Design review of a minibinder against an AraC-type helix-turn-helix domain

The surface covered by the binder was made of helices and a connecting loop, with exposed hydrophobic side chains in the middle and charged ones at either end. It belongs to the DNA-binding helix-turn-helix domain of an AraC-type transcriptional regulator from Synechococcaceae. All structures and binding outcomes here were computed, and none was measured.

Target sequence: MQIIVKVREYFGLHFQESIDLSQLPALLGISQDCLDLSFMQARGISLSQALQEFRLNKLFAALTDQPRQGLGHAIEACGLSQTKGVVAQFEHAFGIEMPLFMLTCRRAADDRLFRQDHPNSDALVLPT

Starting binder sequence: SELEKFAKAIDNILELAENNPSELLENFLRILELFYHVLERREEDGDSDDEELIAALKEQIQESMEKIRELLQ

The two are predicted to dock like this:
Amino acid sequence: MQIIVKVREYFGLHFQESIDLSQLPALLGISQDCLDLSFMQARGISLSQALQEFRLNKLFAALTDQPRQGLGHAIEACGLSQTKGVVAQFEHAFGIEMPLFMLTCRRAADDRLFRQDHPNSDALVLPT
Amino acid sequence: SELEKFAKAIDNILELAENNPSELLENFLRILELFYHVLERREEDGDSDDEELIAALKEQIQESMEKIRELLQ
């Protein structure tokens, strides 16, 4: 558990930059084999896959927070500019075609502007 | 059509949520919340030709979100 938290903290600080995963064991003070085994046992995916998933989650957040930014800009800001097939990987991970996702995000942002002008509008979703 | 794409995406998302680790479940809920927002705006913008389909999709979204919330517990 402690290793997983430290790995996530490291990704959170550095995901926008190139990360050399071969340096991570030294930074954590453990062997490569110990890190790989511990991480696979806890998460069921490799460190490389976990970093990619982390960056795709950041891309998700970037697009929902600023849906009118350029897709290429958001990809680059999440450290994904050297990754091949980012759109296809995103679509596989989240079950939605990217054009529909982007349209949905933009329409929701427009709805938020509408509600600022009409404060008595009903709540849209009941999470509880 | 766009509404058919929503229907397919809702089914895909629920299937992924039921078969995948929990770290993505909150993002799946977020997508479904966004779909619900968009569908409510379409109702308010007033093309009644699709009103019955939109209502069915909203119900499907709510059912899917409840299933995903159960997985998060």

The 73-residue binder had three helices and met the target mainly through the first two and the loop between them. Each mutant was built from and compared with the working design, meaning the best one so far.

Making L24A in the binder plainly lowered predicted binding. Leu24, in the binder's loop, had packed on target Phe94, whereas alanine only grazed target Asn57. A methyl group was probably too short to cover this part of the surface.

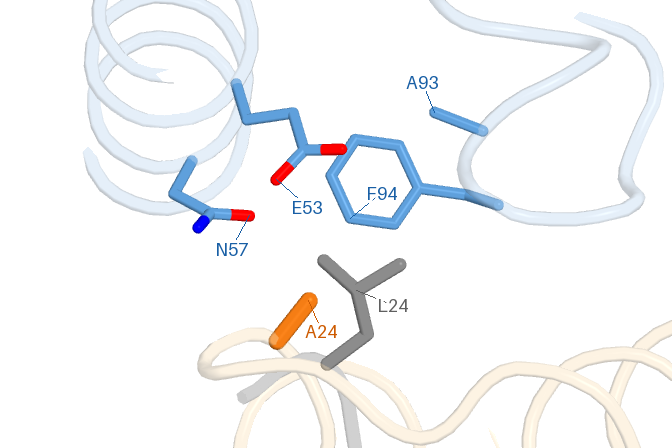
L24A near target Glu53, Asn57, Ala93 and Phe94, with the old side chain gray, the new one orange and target residues blue. These views use one predicted model apiece and draw its polar contacts as dashes; the discussion ignores those that don't recur across predictions.

R69K was probably indistinguishable from the working design in predicted binding. Arg69, on the binder's third helix, had hydrogen-bonded to the backbone of target Pro127, while lysine just brushed Leu126. That bond to the target's tail apparently contributed little, and the replacement was not kept.

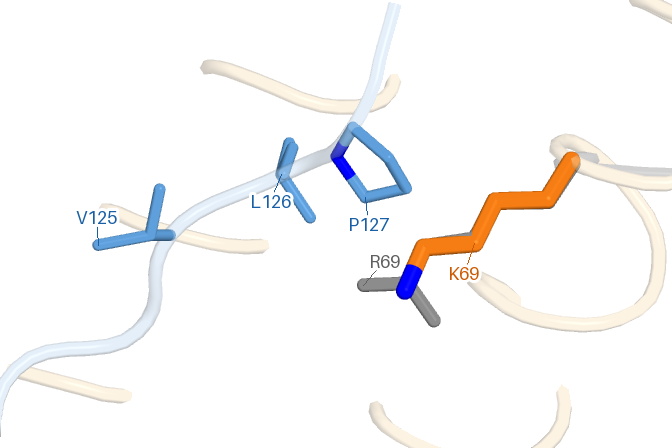
R69K beside target Val125, Leu126 and Pro127.

Together, I13V and E23D hurt predicted binding. On the first helix, Ile13 had rested on target Gly95, but valine made only a glancing contact with Phe94. In the loop, Glu23 had formed salt bridges with target Arg8 and Arg43, and aspartate retained the one to Arg43. Both replacements shortened a side chain, and either could have caused the loss.

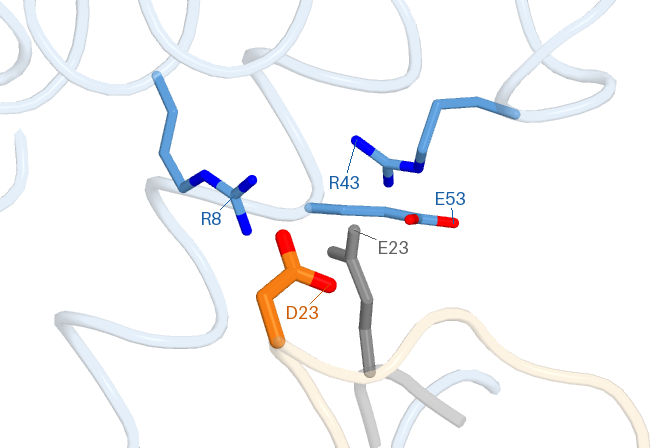
E23D with target Arg8, Arg43 and Glu53.

The E23N and N27L mutant, set against the working design, was a weaker binder in the prediction. Neutral Asn23 gave up the salt bridges and hardly reached target Arg43 and Glu53. On the second helix, Leu27 packed on target Asn57, Phe60 and Phe94, but could not make the hydrogen bond that Asn27 had made to Asn57. Polar pairing was lost at both positions, so the cost could not be assigned to one.

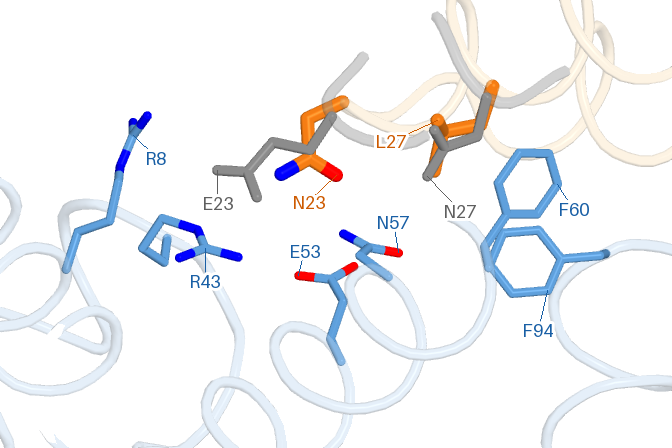
N27L and E23N among target Arg8, Arg43, Glu53, Asn57, Phe60 and Phe94.

The L24K mutant was computed to be neither stronger nor weaker than the working design, which stayed in place. Lysine traded leucine's packing on target Phe94 for light contact with Asn57, Ala93 and Phe94. Its long aliphatic stem may have supplied cover that alanine could not, with the charge tolerated at this edge of the site.

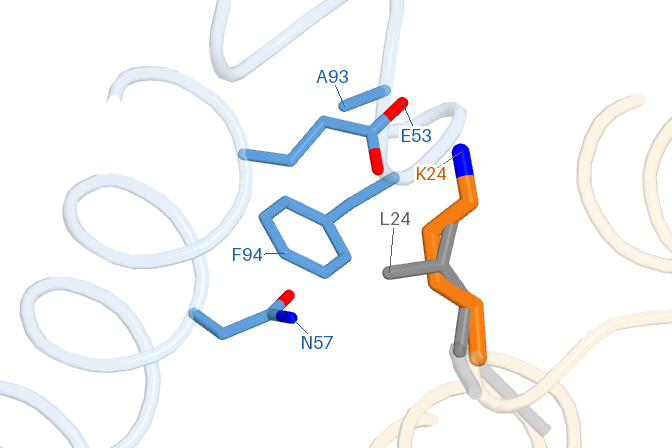
L24K near target Glu53, Asn57, Ala93 and Phe94.

With K5R and Q60A, predicted binding stayed put. Lys5, on the first helix, had only skimmed target Glu97 and Leu100; arginine formed a salt bridge with the former and packed on the latter. Binder position 60, on the third helix, had no lasting target contact before or after. The added contacts brought no evident gain, and the pair was set aside.

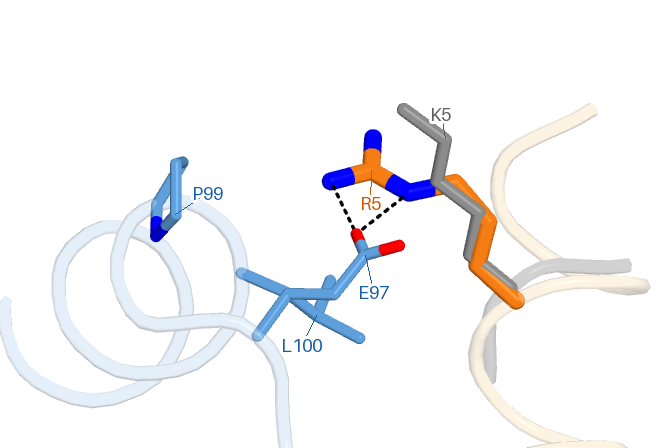
K5R beside target Glu97, Pro99 and Leu100.

V38A was predicted to bind far more loosely than the working design. Val38, on the second helix, had packed against target Thr104 and Arg107. With alanine the binder could not be placed reliably, leaving no new contacts to interpret. The valine's branched side chain likely helped seat the binder helix against the target helix.

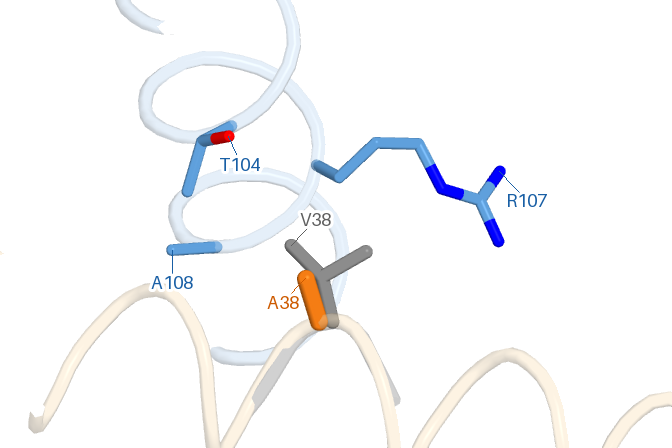
V38A, laid onto the earlier design's pose, with target Thr104, Arg107 and Ala108.

The N12R replacement was neutral for predicted binding and was not carried forward. Asparagine and arginine at this first-helix position both lay against target Gly95. The extra length and positive charge appeared to find no useful partner.

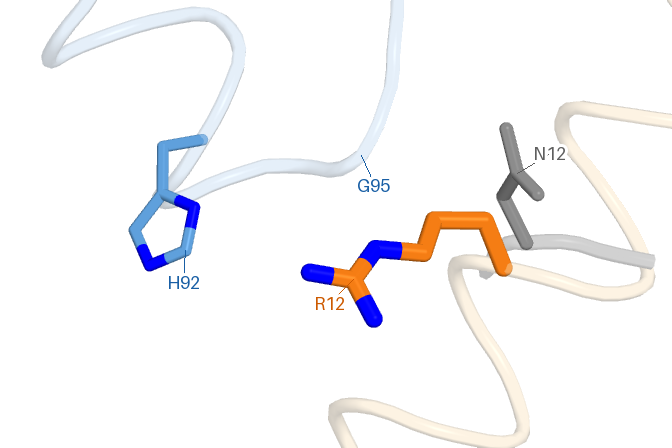
N12R near target His92 and Gly95.

The E23Y mutant was a weaker modelled binder than the working design. Tyrosine hydrogen-bonded to target Arg43 and Glu53 in place of glutamate's salt bridges to Arg8 and Arg43. This lone replacement suggested that neutral hydrogen bonds were a poor substitute for a long acidic side chain, a reading consistent with the mutants containing aspartate and asparagine.

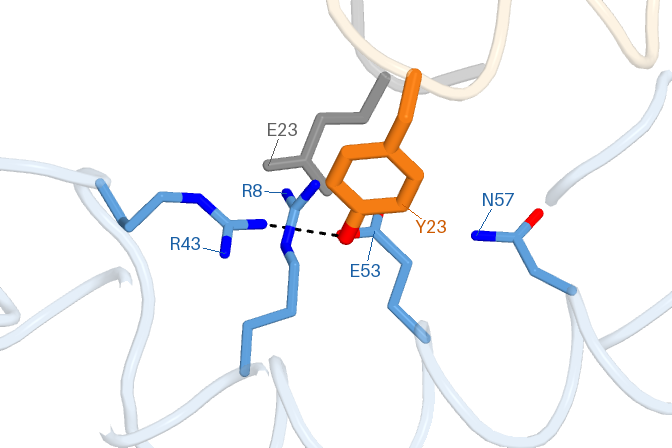
E23Y with target Arg8, Arg43, Glu53 and Asn57.

The F35L mutant came out as a stronger predicted binder and became the working design. Phe35, on the second helix, had packed on target Ile96 and Thr104, whereas leucine packed on Thr104 alone. Elsewhere, binder Asn12 gained a hydrogen bond to the backbone of target Gly95. The smaller hydrophobic side chain may have let the binder settle more comfortably, despite touching less of the target itself.

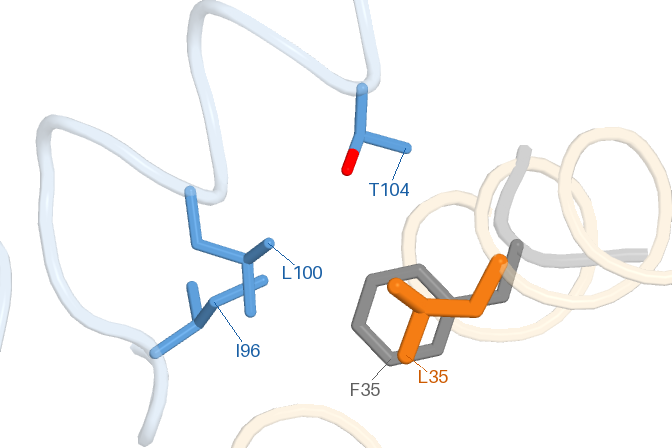
F35L beside target Ile96, Leu100 and Thr104.

Making R69K in this new background left predicted binding about where it was. Arg69 now only grazed target Pro127, and lysine had no persistent contact. The third helix again seemed peripheral, and arginine stayed.

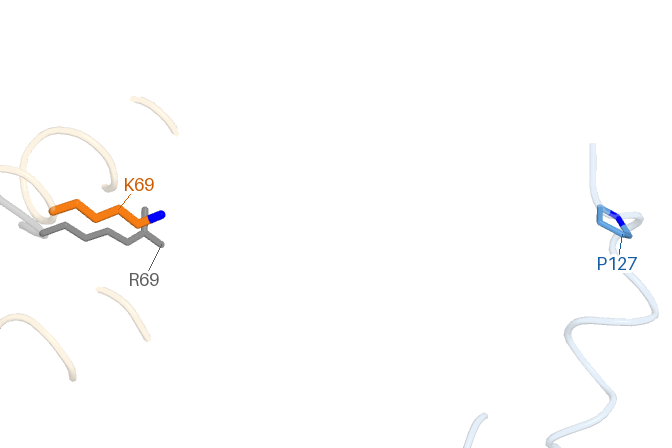
R69K near target Pro127.

R41M was probably tighter than the working design, by prediction, and was carried forward. On the second helix, Arg41's salt bridge with target Asp111 gave way to methionine packing on the same residue. Binder His37 gained packing on target Arg112, and binder Glu44 a salt bridge with Arg115. Removing a positive charge near this arginine-rich target helix may have been worth more than the original ion pair.

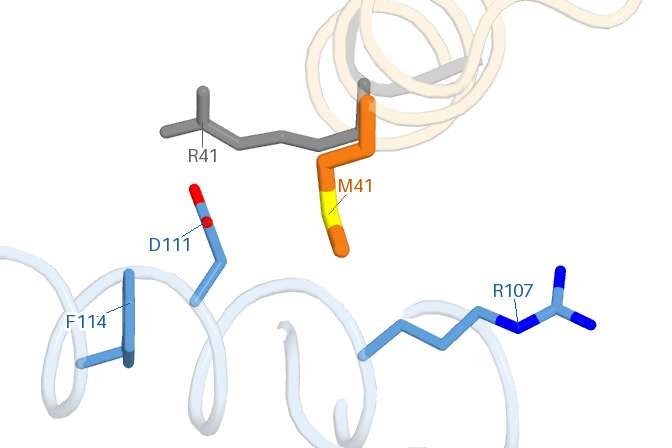
R41M with target Arg107, Asp111 and Phe114.

The L35V replacement made little difference to predicted binding, so leucine remained. Valine only brushed target Thr104, on which leucine had packed, and binder His37 lost its packing on target Arg112. Close contact with Thr104 seemed dispensable while the side chain stayed hydrophobic.

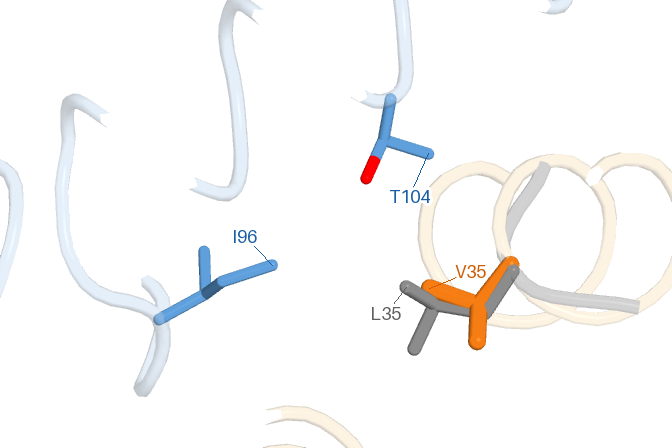
L35V beside target Ile96 and Thr104.

The L35N mutant, set against the working design, was a far weaker predicted binder. Where leucine had packed on target Thr104, asparagine yielded no dependable model of the complex. The two are similar in size, so the likely problem was a polar amide in nonpolar surroundings.

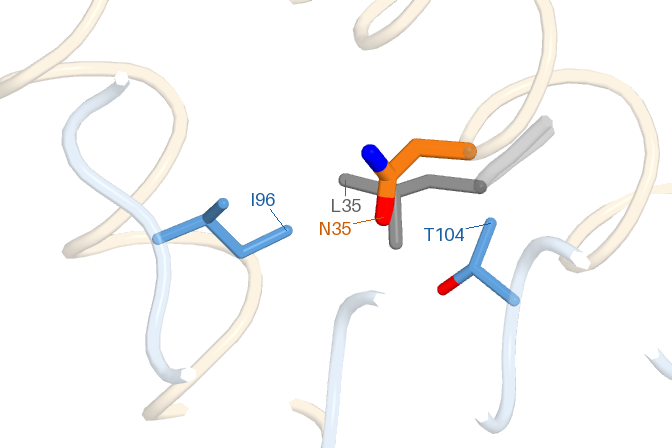
L35N near target Ile96 and Thr104.

The L16S mutant was also computed to be much weaker. Leu16, on the first helix, had packed on target Phe94, while serine made only faint contact with His92 and Gly95. Binder Asn12 lost its hydrogen bond to target Gly95, and binder His37 its packing on target Arg112. A small polar residue probably left the aromatic ring poorly covered and disturbed the wider fit.

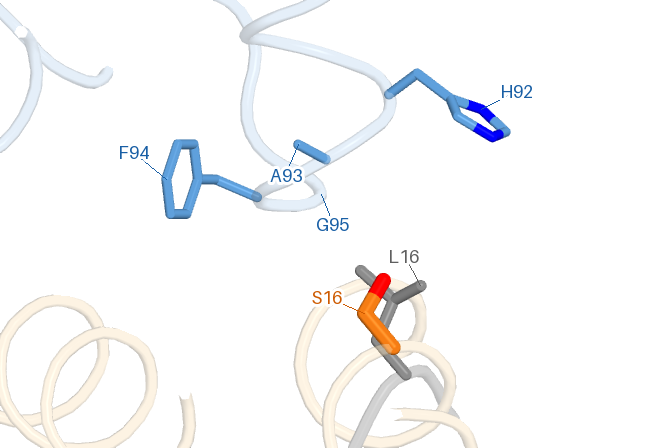
L16S with target His92, Ala93, Phe94 and Gly95.

With L35E, predicted binding fell sharply. Glutamate scarcely met target Ile96 and Thr104, leucine's packing was gone, and binder His37 again left target Arg112. Partly burying a carboxylate without a counter-charge is costly. Across the residues tried at binder position 35, the pattern suggested a need for hydrophobic character, with aliphatic side chains fitting better than an aromatic ring.

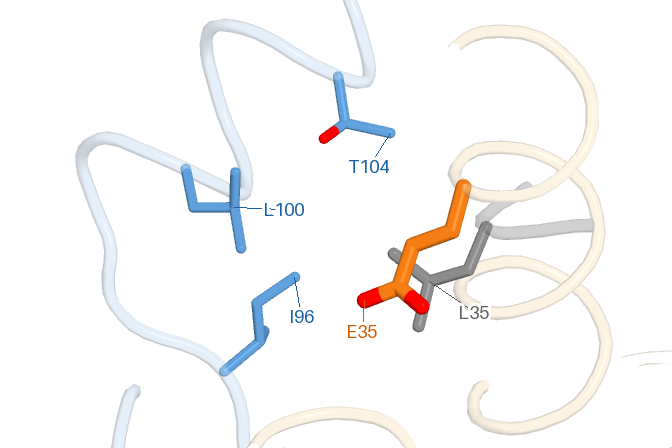
L35E beside target Ile96, Leu100 and Thr104.

The pair L16V and L24F was probably looser than the working design in the prediction. Val16 gave up leucine's packing on target Phe94 and just skimmed His92, Ala93 and Gly95. Phe24 packed on target Glu53 and Asn57, where Leu24 had by now only brushed Asn57 and Ala93. Binder His37 lost its packing on target Arg112. The serine result made the shortening at position 16 a plausible cause, though this mutant did not isolate it.

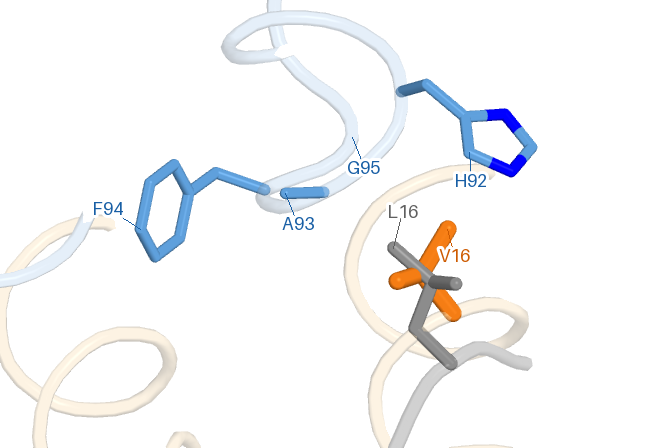
L16V near target His92, Ala93, Phe94 and Gly95.

Combining E2W and H37W badly hurt predicted binding. Glu2, at the start of the first helix, had formed a salt bridge with target Arg107; tryptophan made no stable contact. His37, on the second helix, had packed on target Ala108, Asp111 and Arg112 and hydrogen-bonded to Asp111, which Trp37 merely grazed. The bond from binder Asn12 to target Gly95 also disappeared. Lost polar pairing or added bulk at either position could have been responsible.

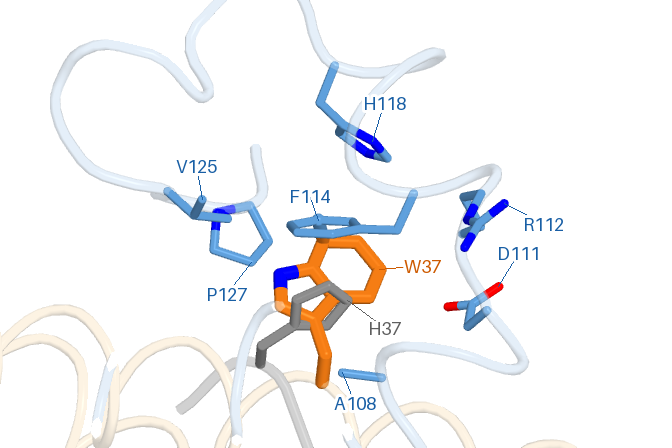
H37W among target Ala108, Asp111, Arg112, Phe114, His118, Val125 and Pro127.

The L24F and N27E mutant, set against the working design, was a stronger predicted binder and took its place. Phe24 packed across target Glu53, Asn57, Ala93 and Phe94, where leucine had only lightly touched Asn57 and Ala93. Glu27 kept the packing on target Phe60 and Phe94 and restored the hydrogen bond to Asn57 that Asn27 had lost along the way. Binder Ile31 no longer packed on target Phe94. Broader cover and the renewed bond may both have helped, but neither replacement was tried alone.

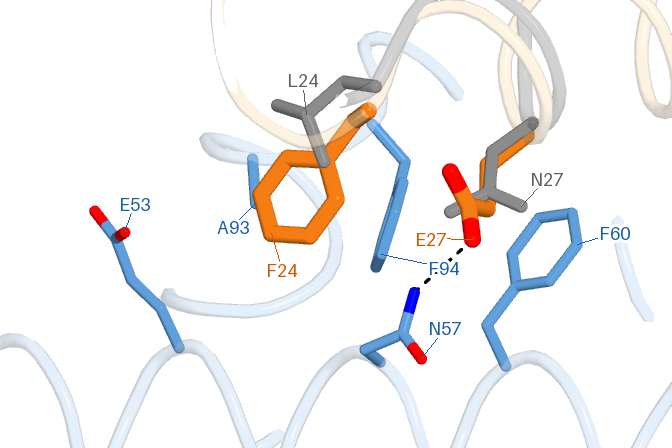
N27E and L24F with target Glu53, Asn57, Phe60, Ala93 and Phe94.

That mutant was the best overall. It carried L24F, N27E, F35L and R41M, had a confidently modelled interface, and was predicted to bind far better than the starting design.

Final binder sequence: SELEKFAKAIDNILELAENNPSEFLEEFLRILELLYHVLEMREEDGDSDDEELIAALKEQIQESMEKIRELLQ

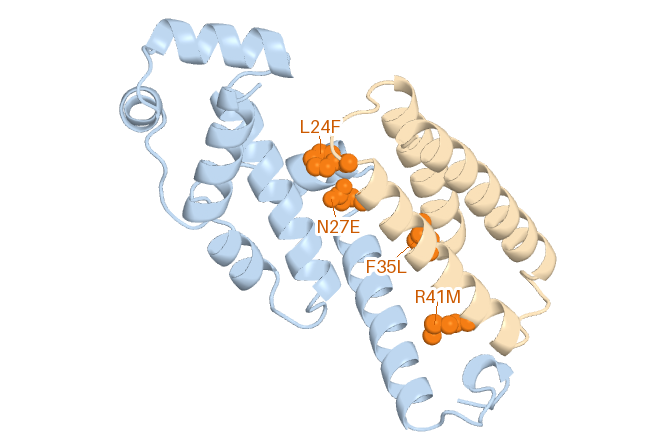
The whole final complex, with the target pale blue, the binder pale orange and side chains that differ from the start as orange spheres.

The predictions favored hydrophobic cover over the middle of this surface. Binder Leu16 on target Phe94, Val38 on target Thr104 and Arg107, and leucine or valine at binder position 35 had the clearest support. Shrinking positions 16 or 38, or making position 35 polar or charged, brought large predicted losses. Binder Phe6, Ala9, Ile13, Phe28 and Ile31 also packed on the patch formed by target Phe60, Phe94, Gly95, Ile96, Leu100 and Phe101, though none was tested individually.

Around that patch, the predictions favored a long acidic residue at binder position 23 facing target Arg43, and phenylalanine at 24 together with a glutamate at 27 that hydrogen-bonded to target Asn57. Alanine at 24 was unfavorable. At target Asp111 they favored methionine over arginine at binder position 41, and they argued against replacing binder Glu2 and His37 together with tryptophan. The replacements at binder positions 5, 12, 60 and 69 offered no predicted gain. The final model still placed like charges close together, binder Arg30 near target Arg112 and binder Glu44 near target Asp122, and relieving them remained untested.